# Shaping a minibinder against a bacterial GP-PDE domain

Our target was a GP-PDE domain-containing protein from a Solirubrobacterales bacterium. Its site comprised a helical stretch with both greasy side chains and arginines, together with neighbouring loops and a small pocket.

The target sequence: MLRIGHKGADALVPGNTIASFEKAVEVGVDVIELDVLWTEDGHPSIAPGKRSELVVAHDWHAAAAADERGERLTFEAALEAFTRPPLDRVVVNLDIKLPGRDYEVFDAVRRHRLIERTTISTMEISTVKKLGQLKREDEIRSGLGLGWTVPKVTRDWLGMPKVIRPALAMGLASVRIRMPGQVRRGFQGLEVDSVWAFFGVVTPRLVETVHDAGKKLNVWTVDDPQRIESLIELGVDGICSNDPRLFSV

The starting binder, 70 residues long: MLNPDEEKFKELIREKYKEKGLDKDVDDEDFDELVKDMIRLIKARGGEFDPEKNASMLDIFVDIDPDDDF

Modelled complex:
């Protein structure tokens, strides 16, 4: 079972920072997960005719907060850090948050010679398809991992008022029961090595479905020790946690 | 066994599933389990079970996992 540090070690050191990645390696992880983001063209914070840099952040609010602290991390700087001790031996998972700049992400990973140590995962079906094409056309295509993140979430449901929690629970049950069928259908059209599933949709049937297809199942984001134990018993291939200390017995 | 209100709820959820094309990923046995789970969740919070009002709660959830063509 792979130990995956979410944003590095976000529970110990603010995530999506080099310091958090280094803390995760110090504690002990197999994989560091980080988020790749940019501000879309035409956003009020972007000067007219300009394009934002690729940055390491989960969302625009997190990126702005990092700027206020003077801790903004560019994607290029993060990739550079993964070529040097102490980050030069860990596997990297890149969660791409938006469609539209997939080649730039792929090309940056290739330029830093990290293809053989990198998995790119995303909720965006169009990005998965494009990266699969780029992987097939590239001489070193067999090294890059591709992950499909499920379910696709377009809203922060966990921050919503209590009054909608029954609807949220019904909706989650609906997504959970459909997930095995949906990923089976997706495997017919998507060239992925792994599925990255929210823990709330993981069932024995989902594990069986993914493994029967010859693929890996990674689960995010799990910070409950009892849930980590249950997922290990279920036979998942990797667990993503904000606190890598929870992987220790 | 479902009572008449619960049977009405089940058929309303089935209609929403069919309308959105979600039924292609769920067989009848899984759908029955889903409906039972939904009824249990609704009743656990207390109050009156109202099949039309409770089924319409699923409409709020429409954006959590939009179906895509693969």
């Amino acid at each position: 079972m792979l130990r995956i540090g979410h944003k590095g070690a976000d529970a110990l050191v603010p995530g999506n920072t080099i310091a958090s990645f280094e803390k995760a390696v110090e504690v002990g992880v197999d994989v560091i997960e980080l988020d790749v983001l940019w501000t879309e063209d035409g956003h009020p914070s972007i000067a007219p005719g300009k394009r934002s840099e690729l940055v390491v952040a989960h969302d625009w609010h997190a990126a702005a907060a990092a700027d206020e602290r003077g801790e903004r991390l560019t994607f290029e700087a993060a990739l550079e850090a993964f070529t040097r001790p102490p980050l030069d031996r860990v596997v990297v998972n890149l969660d791409i948050k938006l469609p539209g700049r997939d080649y730039e992400v792929f090309d940056a990973v290739r330029r830093h010679r990290l293809i053989e140590r990198t998995t790119i995962s995303t909720m965006e079906i169009s990005t998965v398809k494009k990266l699969g094409q780029l992987k097939r056309e590239d001489e070193i295509r067999s090294g890059l991992g591709l992950g499909w993140t499920v379910p696709k979430v377009t809203r922060d449901w966990l921050g919503m008022p209590k009054v909608i929690r029954p609807a949220l629970a019904m909706g989650l049950a609906s997504v959970r029961i459909r997930m095995p069928g949906q990923v089976r259908r997706g495997f017919q059209g998507l060239e992925v090595d792994s599925v990255w599933a929210f823990f709330g949709v993981v069932t024995p049937r989902l594990v069986e479905t993914v493994h029967d297809a010859g693929k890996k199942l990674n689960v995010w984001t799990v910070d409950d020790p009892q849930r980590i134990e249950s997922l290990i018993e279920l036979g998942v291939d990797g667990i993503c946690s904000n606190d890598p200390r929870l992987f220790s017995v | 066994m479902l009572n008449p209100d619960e049977e009405k709820f089940k058929e309303l959820i089935r209609e929403k599933y069919k309308e959105k094309g979600l039924d292609k990923d769920v067989d009848d046995e899984d759908f029955d389990e889903l409906v039972k789970d939904m009824i249990r969740l609704i009743k656990a919070r207390g109050g009156e079970f109202d099949p039309e009002k409770n089924a319409s709660m699923l409409d709020i959830f429409v954006d959590i996992d939009p179906d895509d063509d693969f």

Nothing here rests on measured binding; every structure and every effect was predicted. Each mutant was built on, and compared with, the best design so far, which we call the baseline. Substitutions always refer to the binder.

## 1. L41I, M57Q and L58I

We began with three helical positions. L41 lay against the target's A169, M57 against its P166, A167 and M170, and L58 against M170. Computed binding went down sharply. No reliable pose emerged, leaving no contacts to inspect. Adding a polar group and changing side-chain branching may have disturbed this greasy patch, but the substitutions could not be judged separately.

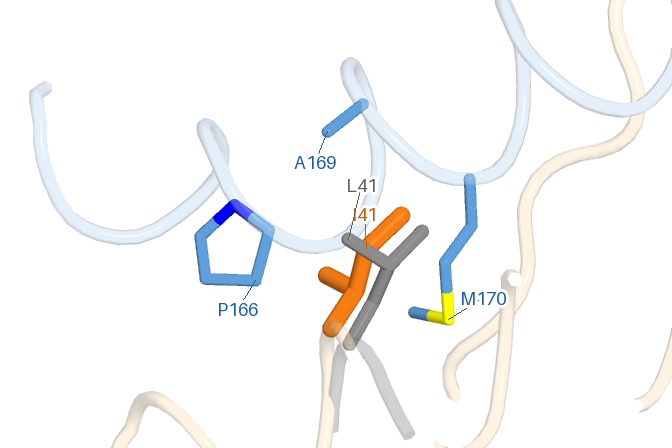
The L41I site beside the target's P166, A169 and M170, with the old side chain gray, the new one orange and target residues blue. The close-ups each come from a single predicted structure, whose polar contacts are dashed; the text goes by what most predictions agree on, which may be fewer bonds.

## 2. Y17E

In the first helix, Y17 hydrogen-bonded to the target's S174 and rested against its R178. With glutamate there, the modelled interface deteriorated badly. The hydrogen bond survived, but the packing against R178 disappeared, and the binder's D25 left the target's Q182. An opposite charge apparently could not replace a broad ring lying along the arginine.

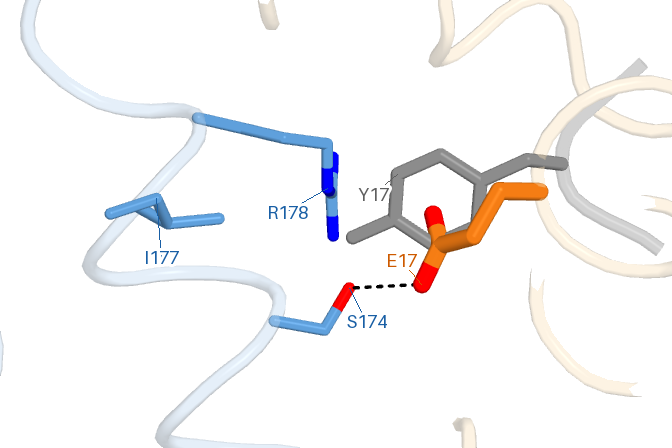
Y17E with the target's S174, I177 and R178.

## 3. D25Y, L41H and D67E

The loop residue D25 touched the target's R178, G181 and Q182 and formed a salt bridge with R185. L41 met the target's A169, while D67 had no lasting partner. The combination was predicted to be damaging. Y25 kept the packing but lost the salt bridge, H41 still met A169, and E67 remained unengaged. New links, from the binder's Y17 to the target's S174 backbone and from its D37 to the target's R176, did not compensate. Losing the charge at 25 was one plausible cause.

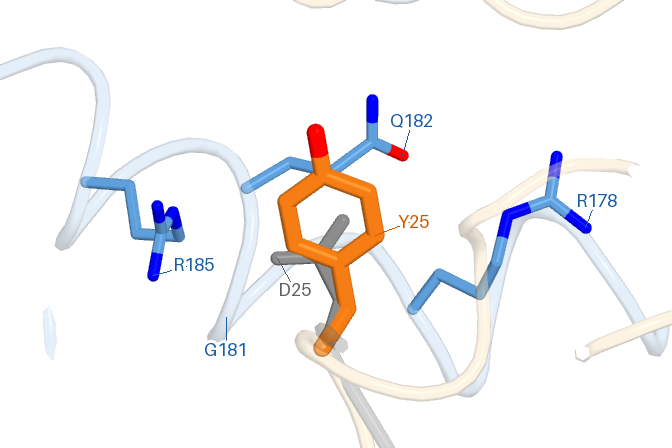
D25Y with the target's R178, G181, Q182 and R185.

## 4. F9A, I64V and F70Y

F9 touched the target's M170, and I64 its W157 and V175. The terminal F70 filled a pocket formed by the target's I125, W148, R185, G186 and L190, while its backbone hydrogen-bonded to K129. This mutant was predicted to be severely damaging, and it could not be placed with confidence. Shrinking two hydrophobic residues or putting a hydroxyl into the pocket could each have contributed.

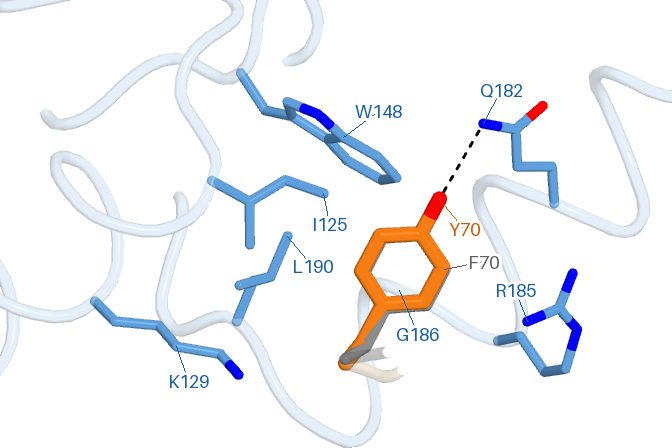
F70Y among target residues including I125, W148, R185 and L190.

## 5. L22I, D68Y and F70L

The loop residue L22 leaned on the target's R178, D68 only grazed R185, and F70 occupied its pocket. Computed binding fell steeply. Again the pose was uncertain. Leucine may have filled the pocket less well than a flat ring, although the other substitutions clouded that reading.

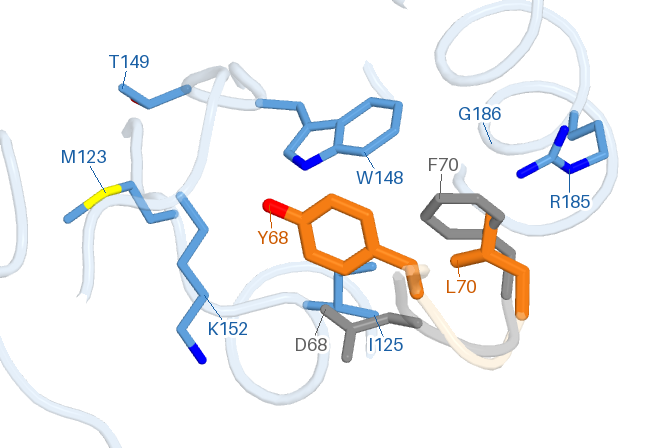
F70L and D68Y near target residues including I125, W148, K152 and R185.

## 6. L34Q

From the second helix, L34 covered the target's A173, S174 and I177. This single substitution was predicted to do heavy damage. No dependable pose remained. Glutamine probably brought an amide into a largely nonpolar contact where it could not satisfy its hydrogen bonds.

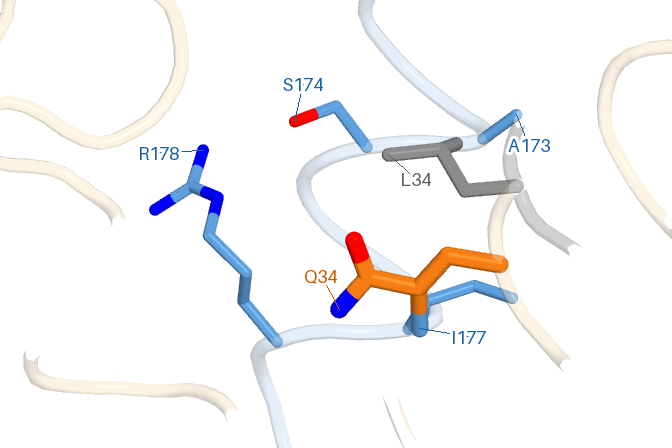
L34Q facing the target's A173, S174, I177 and R178.

## 7. L22I

Here L22, which lay against the target's R178, was changed alone. The modelled interface deteriorated. Isoleucine still reached R178, and the binder's D25 gained a salt bridge to it, but Y17 no longer packed there. Branching close to the backbone may have upset how the binder gathered around this arginine.

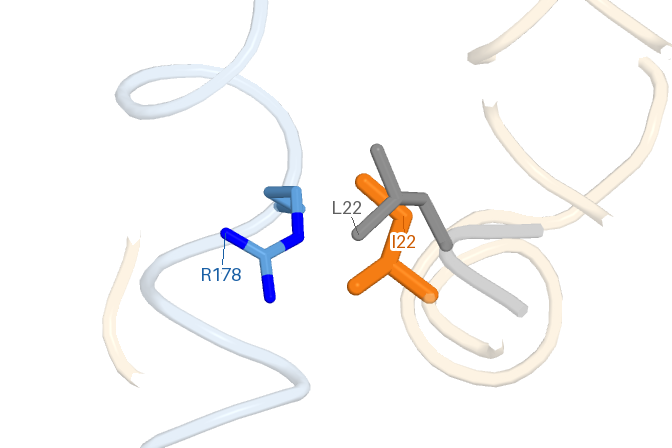
L22I beside the target's R178.

## 8. N54L

N54, in the third helix, only brushed the target's M170. On replacing it with leucine, computed binding dropped a long way. Leucine hardly met the target either, yet the binder's D25, V26 and M57 lost contact with the target's Q182, I177 and P166, respectively. The local contacts did not explain this; perhaps asparagine supported the binder's own shape.

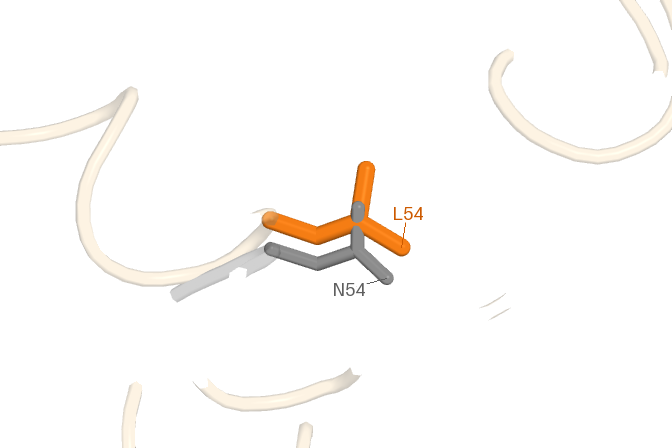
N54L, with no target residue near enough to be drawn.

## 9. M38L

M38 sat in the second helix, against the target's M170. Leucine was predicted to be advantageous, and this mutant became the baseline. L38 kept the contact, and the binder's L41 now reached M170 too. A shorter, less flexible side chain probably let the helix settle more snugly around that methionine.

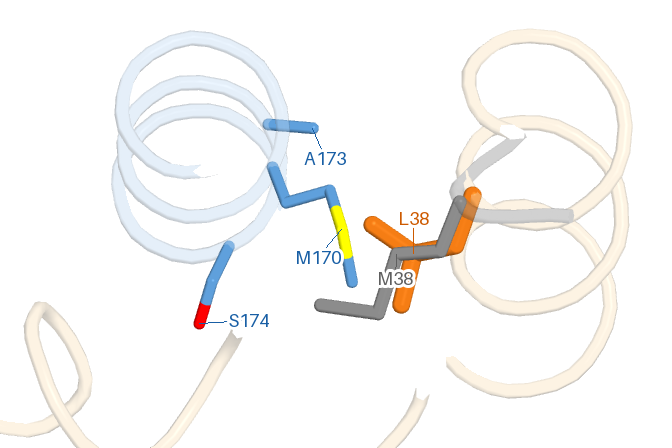
M38L with the target's M170, A173 and S174.

## 10. I64F, D65F and F70V

In the baseline's tail, I64 touched the target's W157, G171 and V175. D65 touched its P151 and hydrogen-bonded to Q182 and the K152 backbone, while F70 held the pocket. Computed binding went down. F64 moved to the target's R155 and M160 and paired backbones with T154, and F65 traded hydrogen bonds for a greasy surface including V153, L168 and V175. V70 stayed at the pocket but lost W148, Q182, R185 and the bond to K129, so valine may simply have been too small.

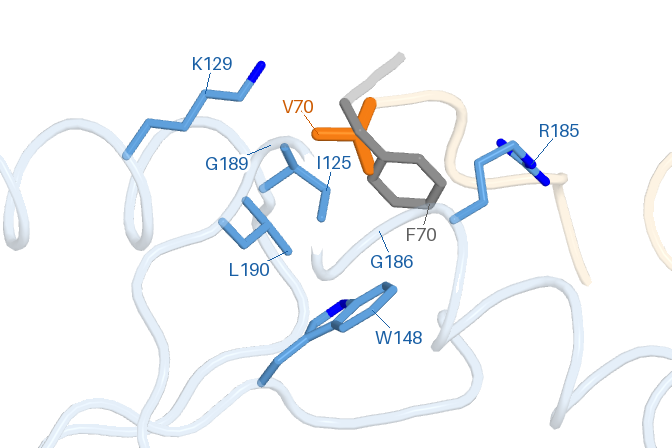
F70V near target residues including I125, W148, G186 and L190.

## 11. F70H

Next, F70 alone was changed, in its pocket by the target's I125, W148 and L190. Histidine was predicted to be damaging. It made no persistent contact with the target. A ring was apparently not enough: the pocket seemed to prefer a large, wholly nonpolar one.

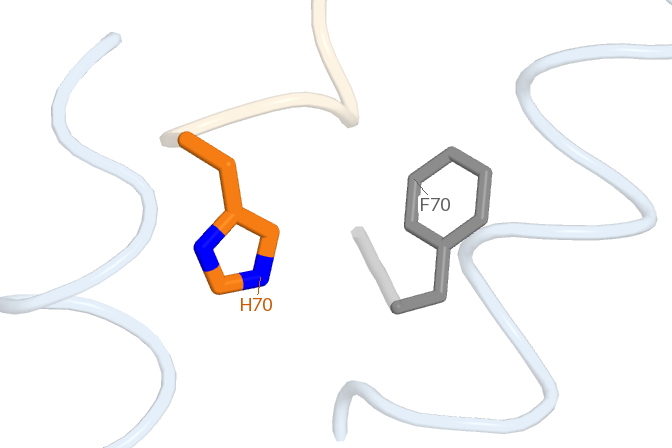
F70H, with the old binder laid onto the new pose and no target residue near enough to be drawn.

## 12. Y17V, L22I and D69S

Y17 and L22 both lay against the target's R178, Y17 also bonded to S174, and D69 skimmed K129. The modelled interface deteriorated drastically. No trustworthy pose was found. Valine offered neither tyrosine's ring nor its hydroxyl, and L22I had already been unfavorable alone, so disruption around R178 seemed likely.

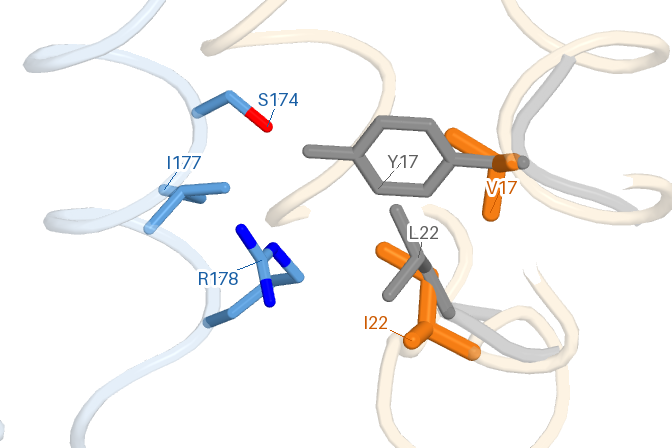
Y17V and L22I, laid onto the earlier design's pose, with the target's S174, I177 and R178.

## 13. V62I, I64F and P66T

Back in the tail, V62 and P66 scarcely reached the target's R178 and K152, respectively, while I64 touched W157, G171 and V175. Computed binding went up, and all three substitutions joined L38 in the baseline. The backbone of I62 hydrogen-bonded to R178, F64 lay against W157 and V175, and T66 grazed Q182. The binder's Y17 gained a bond to the target's S174 backbone, though F61 left G171 and D65 lost its bond to Q182. The tail may have found a better seat, but I64F had also appeared in the unfavorable mutant 10, and no substitution could take sole credit.

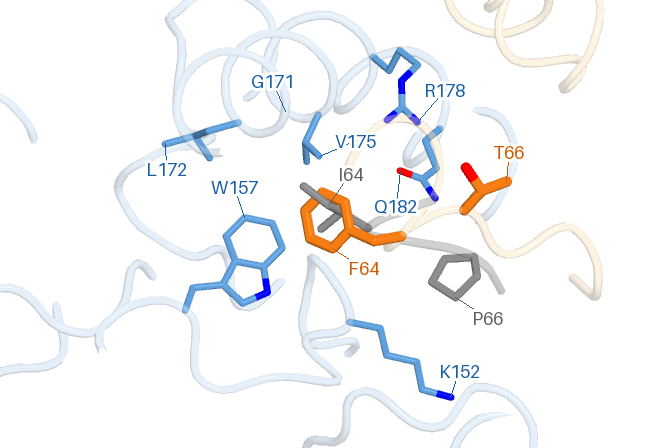
I64F and P66T near target residues including K152, W157, V175 and Q182.

## 14. D65F

D65 now touched the target's V175 and formed a salt bridge with R178. Phenylalanine here was predicted to be damaging. It spread across the target's P151, V153, W157, L168, G171 and V175, but the salt bridge vanished, as did the backbone bonds from the binder's I62 to R178 and D69 to K129. The binder's F64 shifted from V175 to R155. Extra greasy contact apparently did not repay the lost polar links.

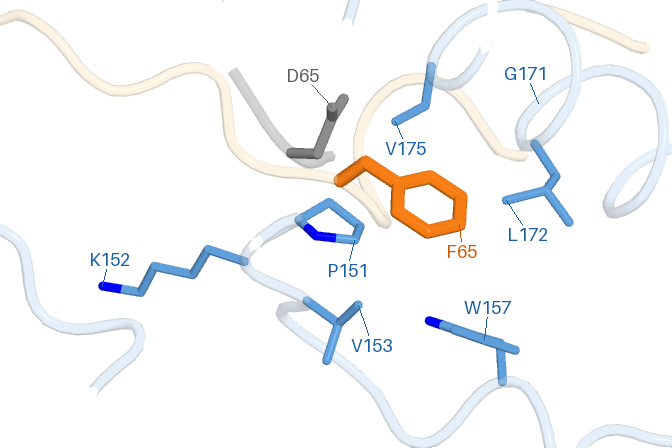
D65F among target residues including P151, V153, W157 and V175.

## 15. L22Y, R45N and M57L

L22 rested on the target's R178, R45 on P166, and M57 on P166 and M170. The modelled interface improved, and all three were carried forward. Y22 and N45 kept the old partners, while L57 retained only M170. The binder's I60 and F61 engaged the target's R155, and D63 hydrogen-bonded to T154. Meanwhile, F61 left W157, and I62 and D69 lost their backbone bonds. A second ring against R178 or a reseated third helix may have helped; these effects were not separated.

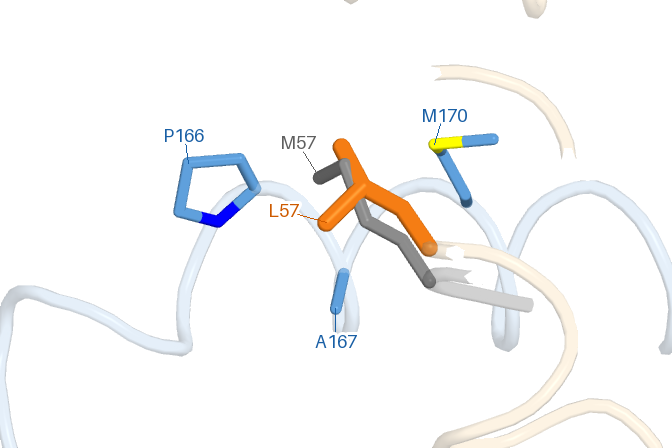
M57L with the target's P166, A167 and M170.

## The resulting design

Mutant 15 was the best overall, with a confidently modelled interface and computed binding far above the start. It carried L22Y, M38L, R45N, M57L, V62I, I64F and P66T.

Its sequence: MLNPDEEKFKELIREKYKEKGYDKDVDDEDFDELVKDLIRLIKANGGEFDPEKNASLLDIFIDFDTDDDF

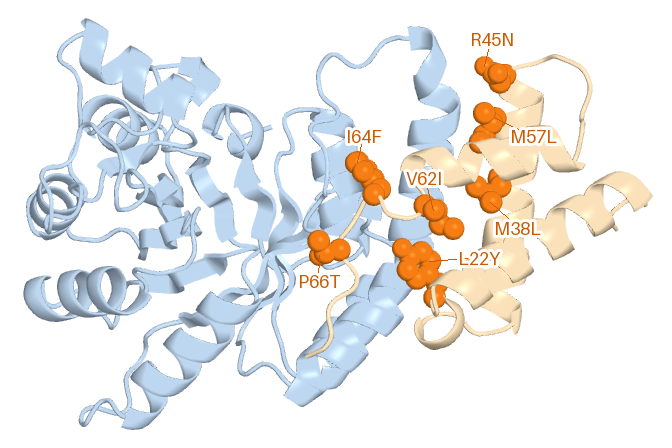
The whole final complex, with the target pale blue, the binder pale orange and side chains that differ from the start as orange spheres.

## What this target wants

The predictions favored hydrophobic cover for the target's central helix: leucine at binder position 34 against A173 and I177, and L38, L41, I42, L57 and L58 around M170. Of the advantageous substitutions, only M38L was tested alone.

Around the target's R178, they favored tyrosine at 17, which also bonded to S174, and leucine or tyrosine at 22. In the final model, the binder's D25 and D67 paired with the target's R185, D30 with R205, and D65 with R178. The binder's F61 and F64 covered the surface around the target's W157, M160 and L168, while F70 filled the pocket by I125, W148 and L190. Every mutant that replaced F70 lowered computed binding.

The predictions argued against glutamine at 34, a smaller or more polar residue at 70, losing the ring at 17, isoleucine at 22, and trading D65 for phenylalanine. They also favored keeping N54, even though it hardly met the target.